A phenylalanine in a loop, next to a glutamate, was the most distinctive residue of this site on the exo-alpha-sialidase of Acidithiobacillus marinus. The binder was an 86-residue, three-helix miniprotein. All structures and binding effects were computed from modelled interfaces, and none was measured.

Target: MARGSSFRDITQVVSLNGYTTKSSNAPFLVGNHLVSFKYSFNQNTGQQLDSIGTLNVKTLKFTKINTKPLGIYGSVISNVSGAGKHFVVSGSIDNKKMNPVDIIVDNDRAKLVKAIVPGVSIYFNGKLFLCRAGSEFSSSHKLYISNNGITWRSVK

Starting binder: GPSEAIIKYLKSQFENAVKILKQLIEKIKKKDGDKDEKDVKKKRLLLRYEAFKNVLKALEKLGALDEEKLKKFEEIKDEIRKLEEN

Co-folded model of the target and the binder:
Amino acid sequence: MARGSSFRDITQVVSLNGYTTKSSNAPFLVGNHLVSFKYSFNQNTGQQLDSIGTLNVKTLKFTKINTKPLGIYGSVISNVSGAGKHFVVSGSIDNKKMNPVDIIVDNDRAKLVKAIVPGVSIYFNGKLFLCRAGSEFSSSHKLYISNNGITWRSVK
Amino acid sequence: GPSEAIIKYLKSQFENAVKILKQLIEKIKKKDGDKDEKDVKKKRLLLRYEAFKNVLKALEKLGALDEEKLKKFEEIKDEIRKLEEN
């Protein structure tokens, strides 16, 4: 029986920390880390994103990143990009308005940023954050780059 | 390489994503509701499709992407393309 690599072991670690393994907000695999999301429910505002969890799939070490103070409600997560302790969670908030946002995670601390670039995903290539405006189905594919995920510059 | 448990988990997530995406596509096709409601559903569809692509990429990276899953992915992509053309 292989420790730390069985489906039961991974599910058990995620479950014990209150993270869901179901739904469209299912975890993203970023390098050696499984990035997952924990929600609570408020009848007036809907689902709140309480924390982002990272599970190192080789060591089974689990880290919780508190996002409750950021006031993130009605989120839909589209992408997680980055490496190690520096990554960006892309998506939207407000189920009715679908306002684009990014959550910048740096050394286990999270910051909510309004998405300045109208794209559905942000990628980190090891050095820069990159965003393509729109979707693969739109006629425009303008590219944006950023050193920090907050301030953006058009590439064309 | 990567553990069998991670691959099994990602395969389960792939199937769940296919189900969710097909349900959302059908809701958009029903043409009930106003234009703003349809626009919100389309935005949600595109975000969930991006997440679906990441599951596919993860399976590919782990050597666990097969022809059946690629076919299901391409079918959903084509359905979304048709919706965006309208």
């Amino acid at each position: 029986m292989a420790r730390g690599s069985s489906f039961r072991d991974i599910t058990q670690v995620v479950s014990l920390n209150g993270y869901t393994t179901k739904s469209s907000n299912a975890p993203f695999l970023v390098g050696n880390h499984l990035v997952s999301f924990k929600y609570s429910f408020n009848q007036n505002t809907g689902q709140q994103l309480d924390s982002i969890g990272t599970l190192n799939v080789k060591t089974l070490k689990f880290t919780k990143i508190n996002t409750k103070p950021l006031g993130i409600y009605g989120s839909v997560i589209s992408n997680v990009s980055g490496a190690g302790k520096h990554f960006v969670v892309s998506g939207s908030i407000d189920n009715k308005k679908m306002n684009p946002v990014d959550i910048i995670v740096d050394n286990d601390r999270a910051k909510l940023v309004k998405a300045i670039v109208p794209g559905v995903s942000i990628y980190f290539n090891g050095k820069l954050f990159l965003c393509r405006a729109g979707s693969e189905f739109s006629s425009s594919h303008k590219l944006y780059i950023s050193n920090n995920g907050i301030t953006w510059r058009s590439v064309k | 390489g990567p553990s069998e448990a991670i691959i099994k988990y990602l395969k389960s997530q792939f199937e769940n994503a296919v189900k969710i995406l097909k349900q959302l596509i059908e809701k958009i096709k029903k043409k009930d509701g106003d234009k703003d409601e349809k626009d919100v559903k389309k935005k949600r569809l595109l975000l969930r499709y991006e997440a679906f692509k990441n599951v596919l990429k993860a399976l590919e990276k782990l050597g666990a992407l097969d022809e059946e899953k690629l076919k299901k992915f391409e079918e959903i992509k084509d359905e979304i393309r048709k919706l965006e053309e309208n």

Binder helix 1 lay near target P27, helix 2 crossed target S78, and helix 3 met that phenylalanine, F137. Each variant was compared with the baseline, the best design so far. Mutations and position numbers always refer to the binder.

## Variant 1

Due to Y to E at position 49 and E to Y at position 50, the predicted interaction was severely undermined. Y49 had hydrogen-bonded to target E136 and rested against F137, while E50 had hydrogen-bonded to target S121. No reliable pose emerged. The swap plausibly cost aromatic packing and set a negative charge against target E136.

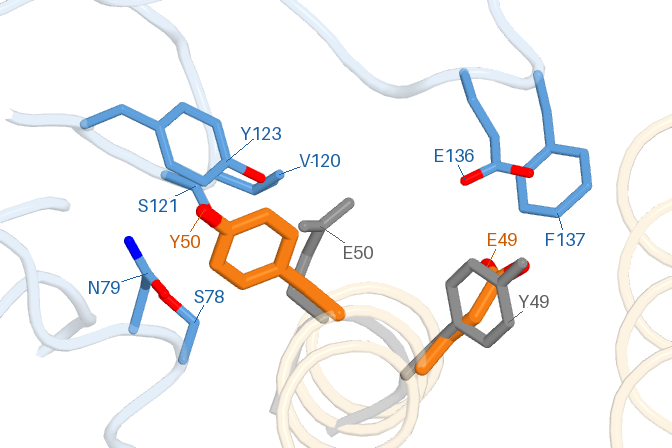
Y to E at position 49 and E to Y at position 50, overlaid on the baseline pose near target S121, E136 and F137, with old side chains gray, new ones orange and target residues blue. In every panel, a dashed line is a polar contact in that particular model; the description keeps to bonds found in a majority of the models.

## Variant 2

If L to N at position 47, R to N at position 48 and Y to L at position 49 were introduced, binding would probably be badly compromised. L47 had covered target V76, S78 and V120, and R48 had hydrogen-bonded to target S24. The complex could not be modelled with confidence, perhaps because asparagine suited that partly hydrophobic patch poorly and leucine lacked Y49's hydroxyl.

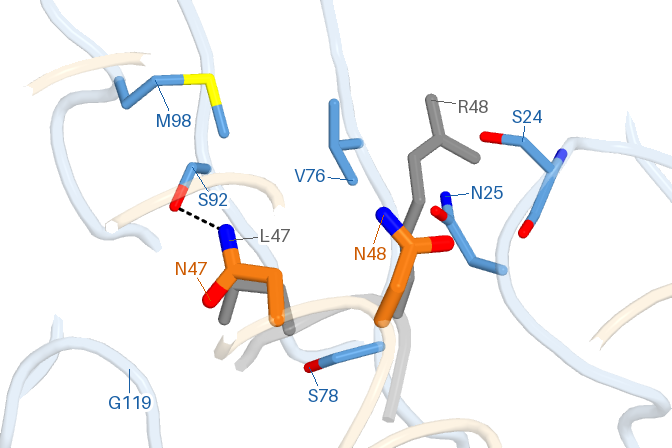
L to N at position 47 and R to N at position 48, near target S24, V76 and S78.

## Variant 3

With L to A at position 10, R to D at position 44, L to A at position 46 and Y to Q at position 49, predicted recognition was far poorer. L10 had only grazed the target, but R44 had hydrogen-bonded to its N95 backbone, and L46 and Y49 had flanked its F137. Stripping that cover may explain why no dependable pose was found.

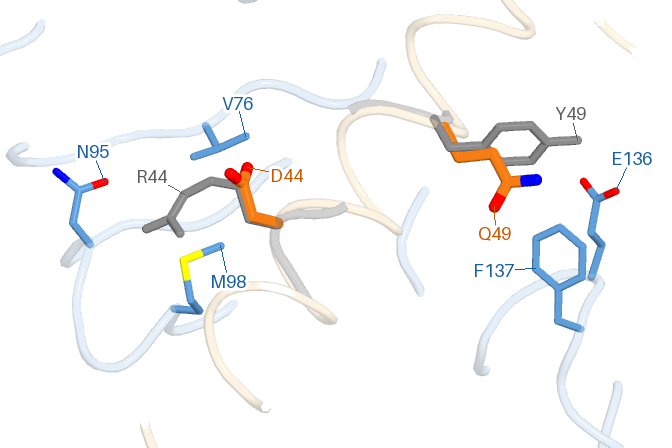
R to D at position 44 and Y to Q at position 49, overlaid on the baseline pose near target N95, E136 and F137.

## Variant 4

The variant with R to K at position 44, N to Q at position 54 and K to R at position 77 was expected to bind more strongly than the baseline. The longer Q54 kept the hydrogen bond to target N79 and also reached the V80 backbone, a possible source of the gain. K44 traded target N95 and M98 for V76, and R77 stayed against target F137 without the lysine's salt bridge to E136. All three mutations were carried forward.

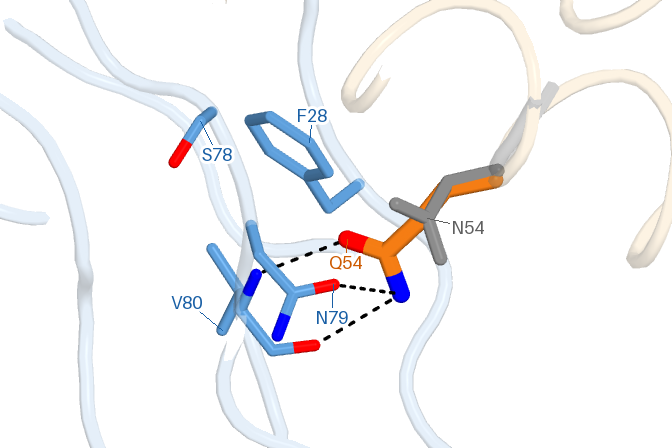
N to Q at position 54, near target F28, N79 and V80.

## Variant 5

Adding Q to E at position 13, E to Q at position 50 and A to D at position 58 was predicted to make binding much weaker. Q50 removed a like-charge pairing with target E136 and still hydrogen-bonded to S121, but lost its packing against S78 and V120. E13 hydrogen-bonded to target T21 and D58 to the target L29 backbone, though placing charges beside nonpolar P27 and L29 may have cost more than those bonds returned.

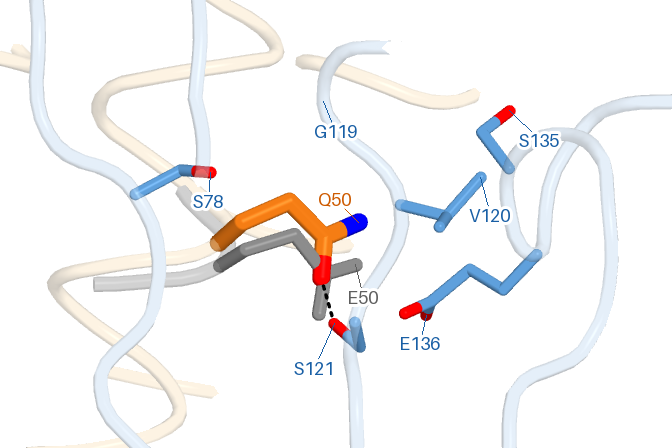
E to Q at position 50, near target S78, S121 and E136.

## Variant 6

Due to A to Q at position 5, N to E at position 16 and R to H at position 48, the modelled interaction was greatly undermined. Q5 gained a hydrogen bond to the target I10 backbone, H48 left target V76 to bond with N25, and E16 remained peripheral. Elsewhere, binder I6, Q13 and K44 lost packing contacts, but no single cause stood out.

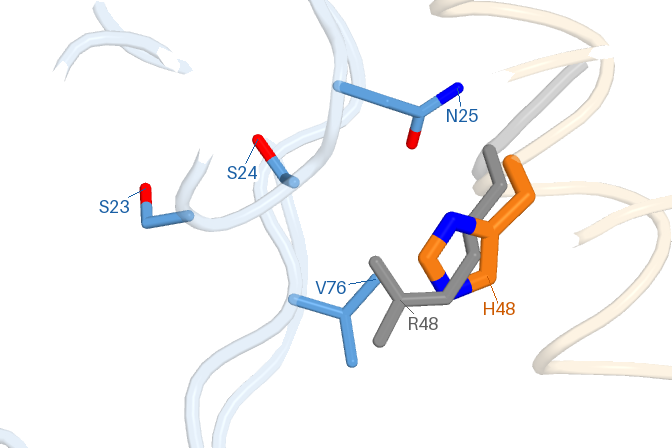
R to H at position 48, near target S24, N25 and V76.

## Variant 7

If L to Q at position 47 and L to Y at position 62 were introduced, binding would probably be heavily compromised. Q47 kept target S78 and V120 but lost V76, as did binder K44. Y62 made no lasting contact, where leucine had brushed target L29. A polar amide was probably a poor replacement for leucine beside valines.

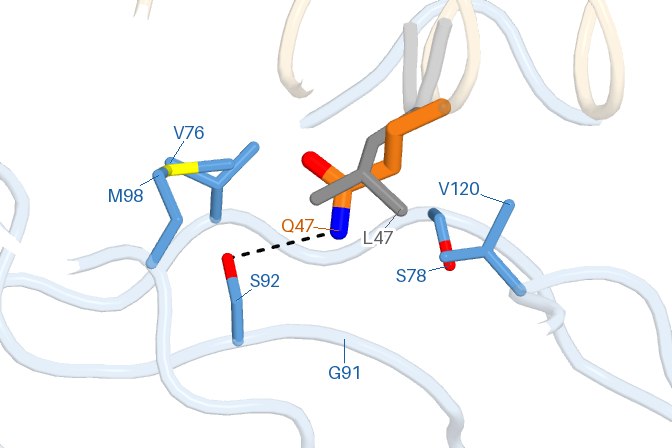
L to Q at position 47, near target V76, S78 and V120.

## Variant 8

With I to M at position 6, Y to E at position 9 and E to F at position 84, predicted recognition was poorer. Y9 had spread over target T11, T21, P27 and L34, whereas E9 reached only T21, suggesting that this surface suited a broad ring. M6 lost target I10, and F84 merely kept the existing contact with target F137.

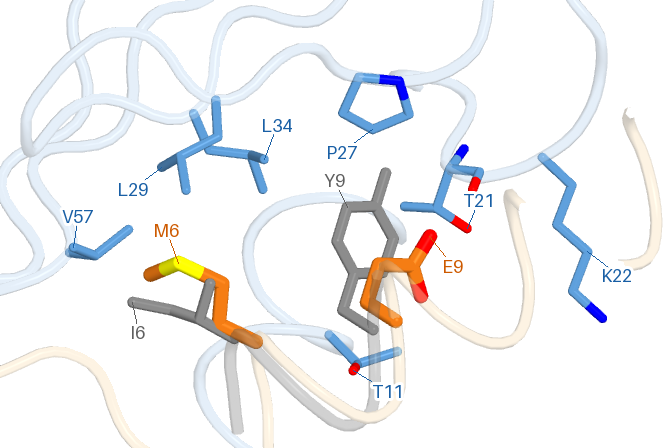
Y to E at position 9 and I to M at position 6, near target T21, P27, L34 and V57.

## Variant 9

The variant with Q to E at position 13, L to F at position 47, Y to R at position 49 and R to K at position 81 was expected to bind far more weakly. It yielded no trustworthy pose. Q13 had bonded to the target T21 backbone, L47 had lain over V76, and Y49 and R81 had met F137. Even a positive charge facing target E136 did not rescue this combination.

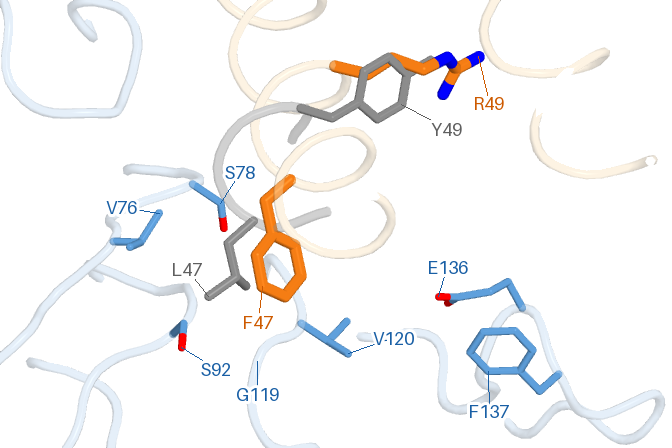
L to F at position 47 and Y to R at position 49, near target V76, E136 and F137.

## Variant 10

Adding Q to R at position 13, K to G at position 43 and K to D at position 44 was predicted to make binding much weaker. R13 lost the hydrogen bond to the target T21 backbone, G43 gave up target M98, and D44 hardly reached target V76. The lysines' long hydrocarbon stems had probably supplied useful packing, and glycine may also have loosened the helix.

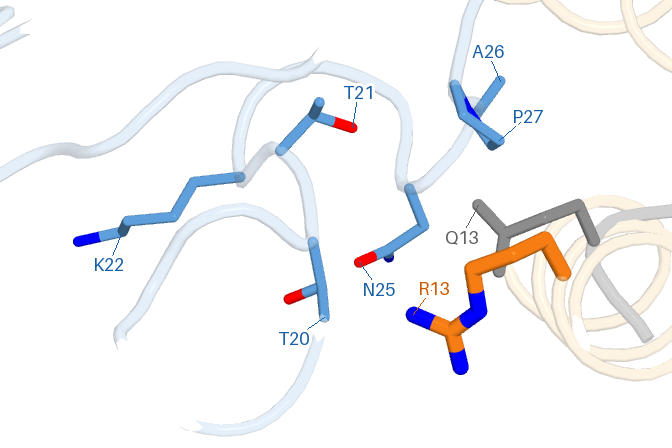
Q to R at position 13, near target T21 and P27.

## Variant 11

Due to R to F at position 48 and E to K at position 84, the predicted interaction was deeply undermined, leaving no credible pose. R48 had leaned against target V76, and E84 against target F137. Phenylalanine may have fitted poorly beside the target's polar S24 and N25, but the mutations were not tested separately.

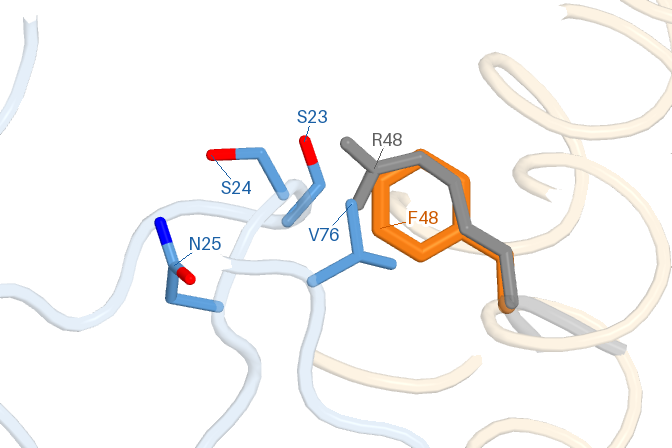
R to F at position 48, overlaid on the baseline pose near target S24, N25 and V76.

## Variant 12

If A to E at position 5, R to H at position 48, V to L at position 55 and L to I at position 70 were introduced, binding would probably be improved. H48 kept target V76 and added a hydrogen bond to the S24 backbone. E5 still met target I10, L55 skimmed target A26, and I70 stayed off the interface. H48 had made different contacts in variant 6, so its value probably depended on context. This set became the baseline.

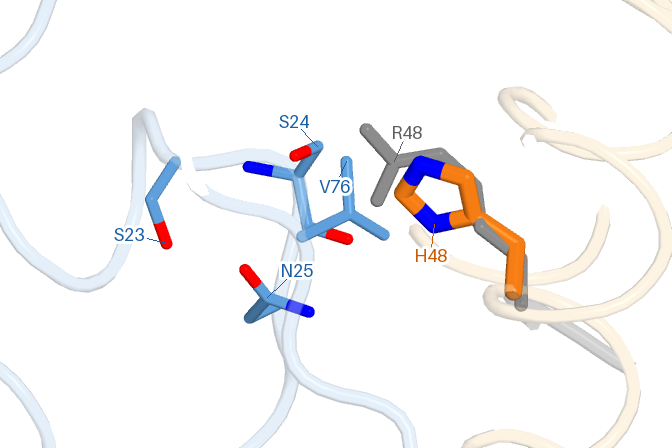
R to H at position 48, near target S24 and V76.

## Variant 13

With L to Y at position 46, A to S at position 51 and R to Y at position 77, predicted recognition was poorer. Each new residue kept its predecessor's partners: Y46 and Y77 met target F137, and S51 met target F28 and S78. Binder R81 lost target F137 and binder I6 lost target I10, but the contacts gave no clear explanation.

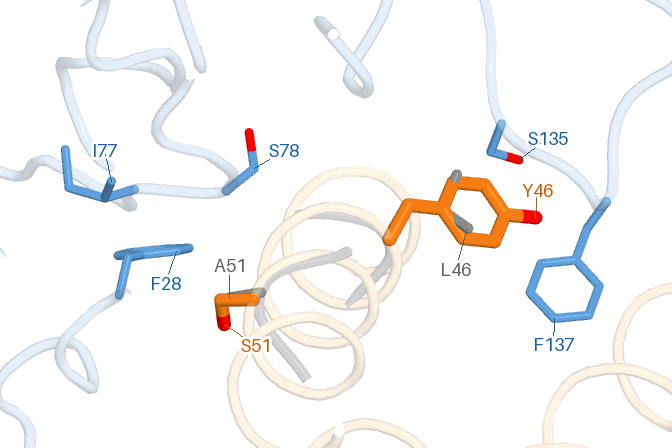
A to S at position 51 and L to Y at position 46, near target F28, S78 and F137.

## Variant 14

The variant with P to G at position 2, K to M at position 44, L to F at position 46 and L to F at position 47 was expected to bind far more weakly. The original residues had touched target L60, M98, F137 and V76, respectively. No convincing pose remained, perhaps because the adjacent rings were too bulky for surfaces that had accommodated leucines.

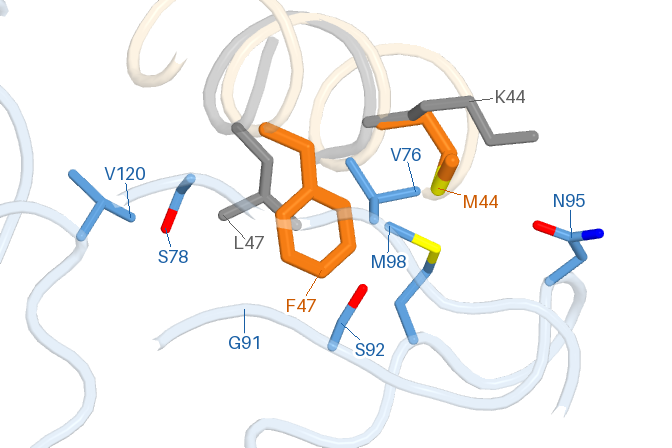
L to F at position 47 and K to M at position 44, overlaid on the baseline pose near target V76, S78 and M98.

## Variant 15

Adding Q to H at position 13 and V to Y at position 40 was predicted to make binding tighter. V40 had touched only target M98, whereas Y40 lay along D94, N95, K96 and M98 and hydrogen-bonded to D94. H13 added target A26 to its P27 contact. The wider coverage apparently outweighed the loss of binder Q54's hydrogen bond to target N79. Both mutations joined the baseline.

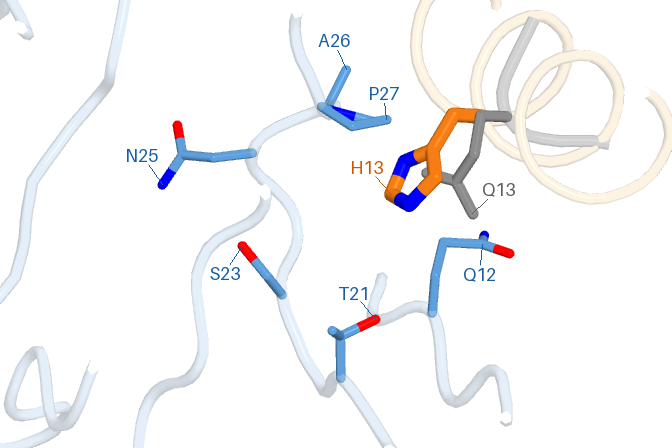
Q to H at position 13, near target A26 and P27.

## Variant 16

Due to E to F at position 37, E to D at position 50 and L to G at position 55, the modelled interaction was undermined. The shorter D50 lost the hydrogen bond to target S121 and scarcely reached S78, which suggested that length mattered there. Positions 37 and 55 had little target contact before or after, although glycine may have destabilized helix 2.

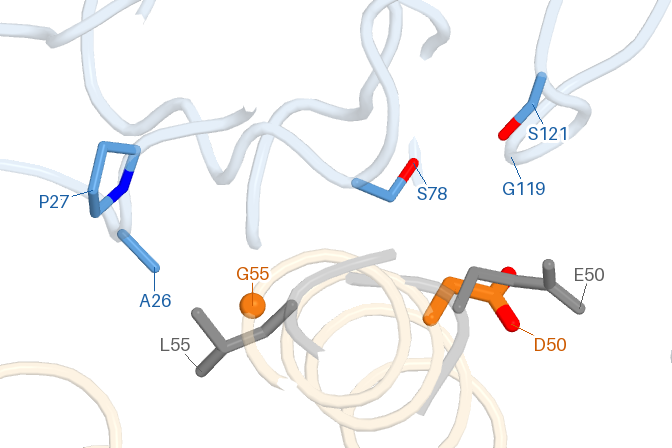
E to D at position 50 and L to G at position 55, near target P27, S78 and S121.

## Variant 17

If L to V at position 47 and A to Y at position 51 were introduced, binding would probably be severely compromised. V47 still touched target V76 and S78, and Y51 kept the backbone hydrogen bond to S78. However, the pose shifted, and binder Y9 lost target L16 and L34. Tyrosine was probably too large where the two backbones met.

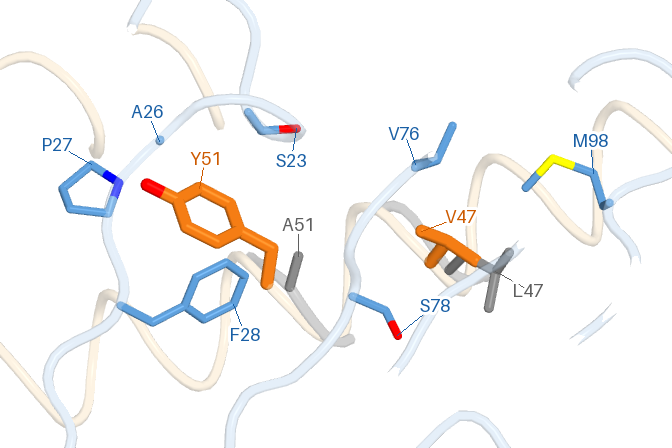
L to V at position 47 and A to Y at position 51, near target F28, V76 and S78.

## Variant 18

With A to M at position 58 and K to I at position 61, predicted recognition was far poorer. M58 extended beyond target L29 to P27 and F28, but I61 lost both L29 and the lysine's hydrogen bond to the target G31 backbone. Binder I6 and Y9 also lost contacts, so the added bulk may have displaced helix 1.

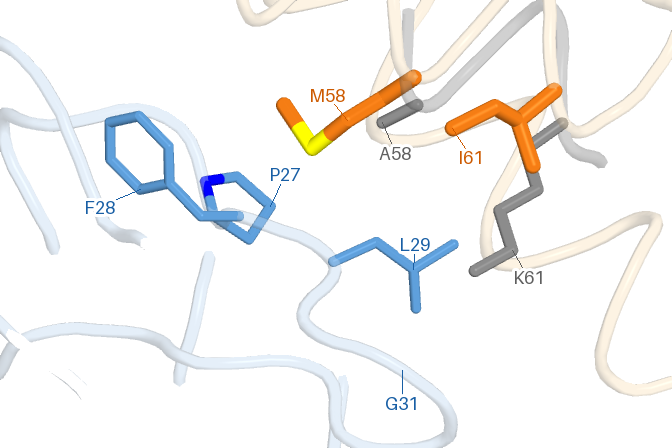
A to M at position 58 and K to I at position 61, near target F28, L29 and G31.

## What the target wanted

The best design was variant 15, which included the mutations of variants 4 and 12. It had a confidently modelled interface and was predicted to bind far better than the starting binder.

Final binder: GPSEEIIKYLKSHFENAVKILKQLIEKIKKKDGDKDEKDYKKKKLLLHYEAFKQLLKALEKLGALDEEKIKKFEEIRDEIRKLEEN

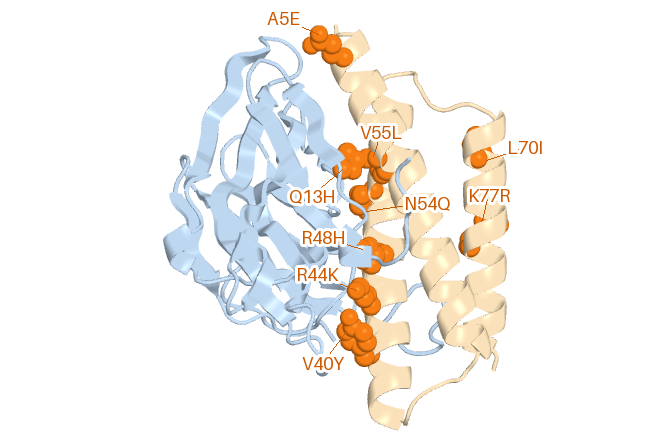
The final complex, with the target pale blue, the binder pale orange and side chains that differ from the start as orange spheres.

Because mutations came in groups, each preference was an inference. The predictions favored a central helix 2 with leucine at position 47 over target V76, alanine at 51 against S78, and glutamate at 50 reaching S121. Binder Y49 and K53 engaged target E136, while L46 and helix 3 positions 77, 80, 81 and 84 surrounded target F137.

Around that core, the predictions favored rings at positions 9, 13 and 40, covering the target's P27 region and D94 loop. They also favored long lysines at 43, 44 and 61, glutamine at 54 beside target F28 and, in the right context, histidine at 48. They argued against replacing Y49 or L47, adding bulk at 51 or 58, introducing glycine into helix 2, and placing acidic side chains at 9, 13, 44 or 58.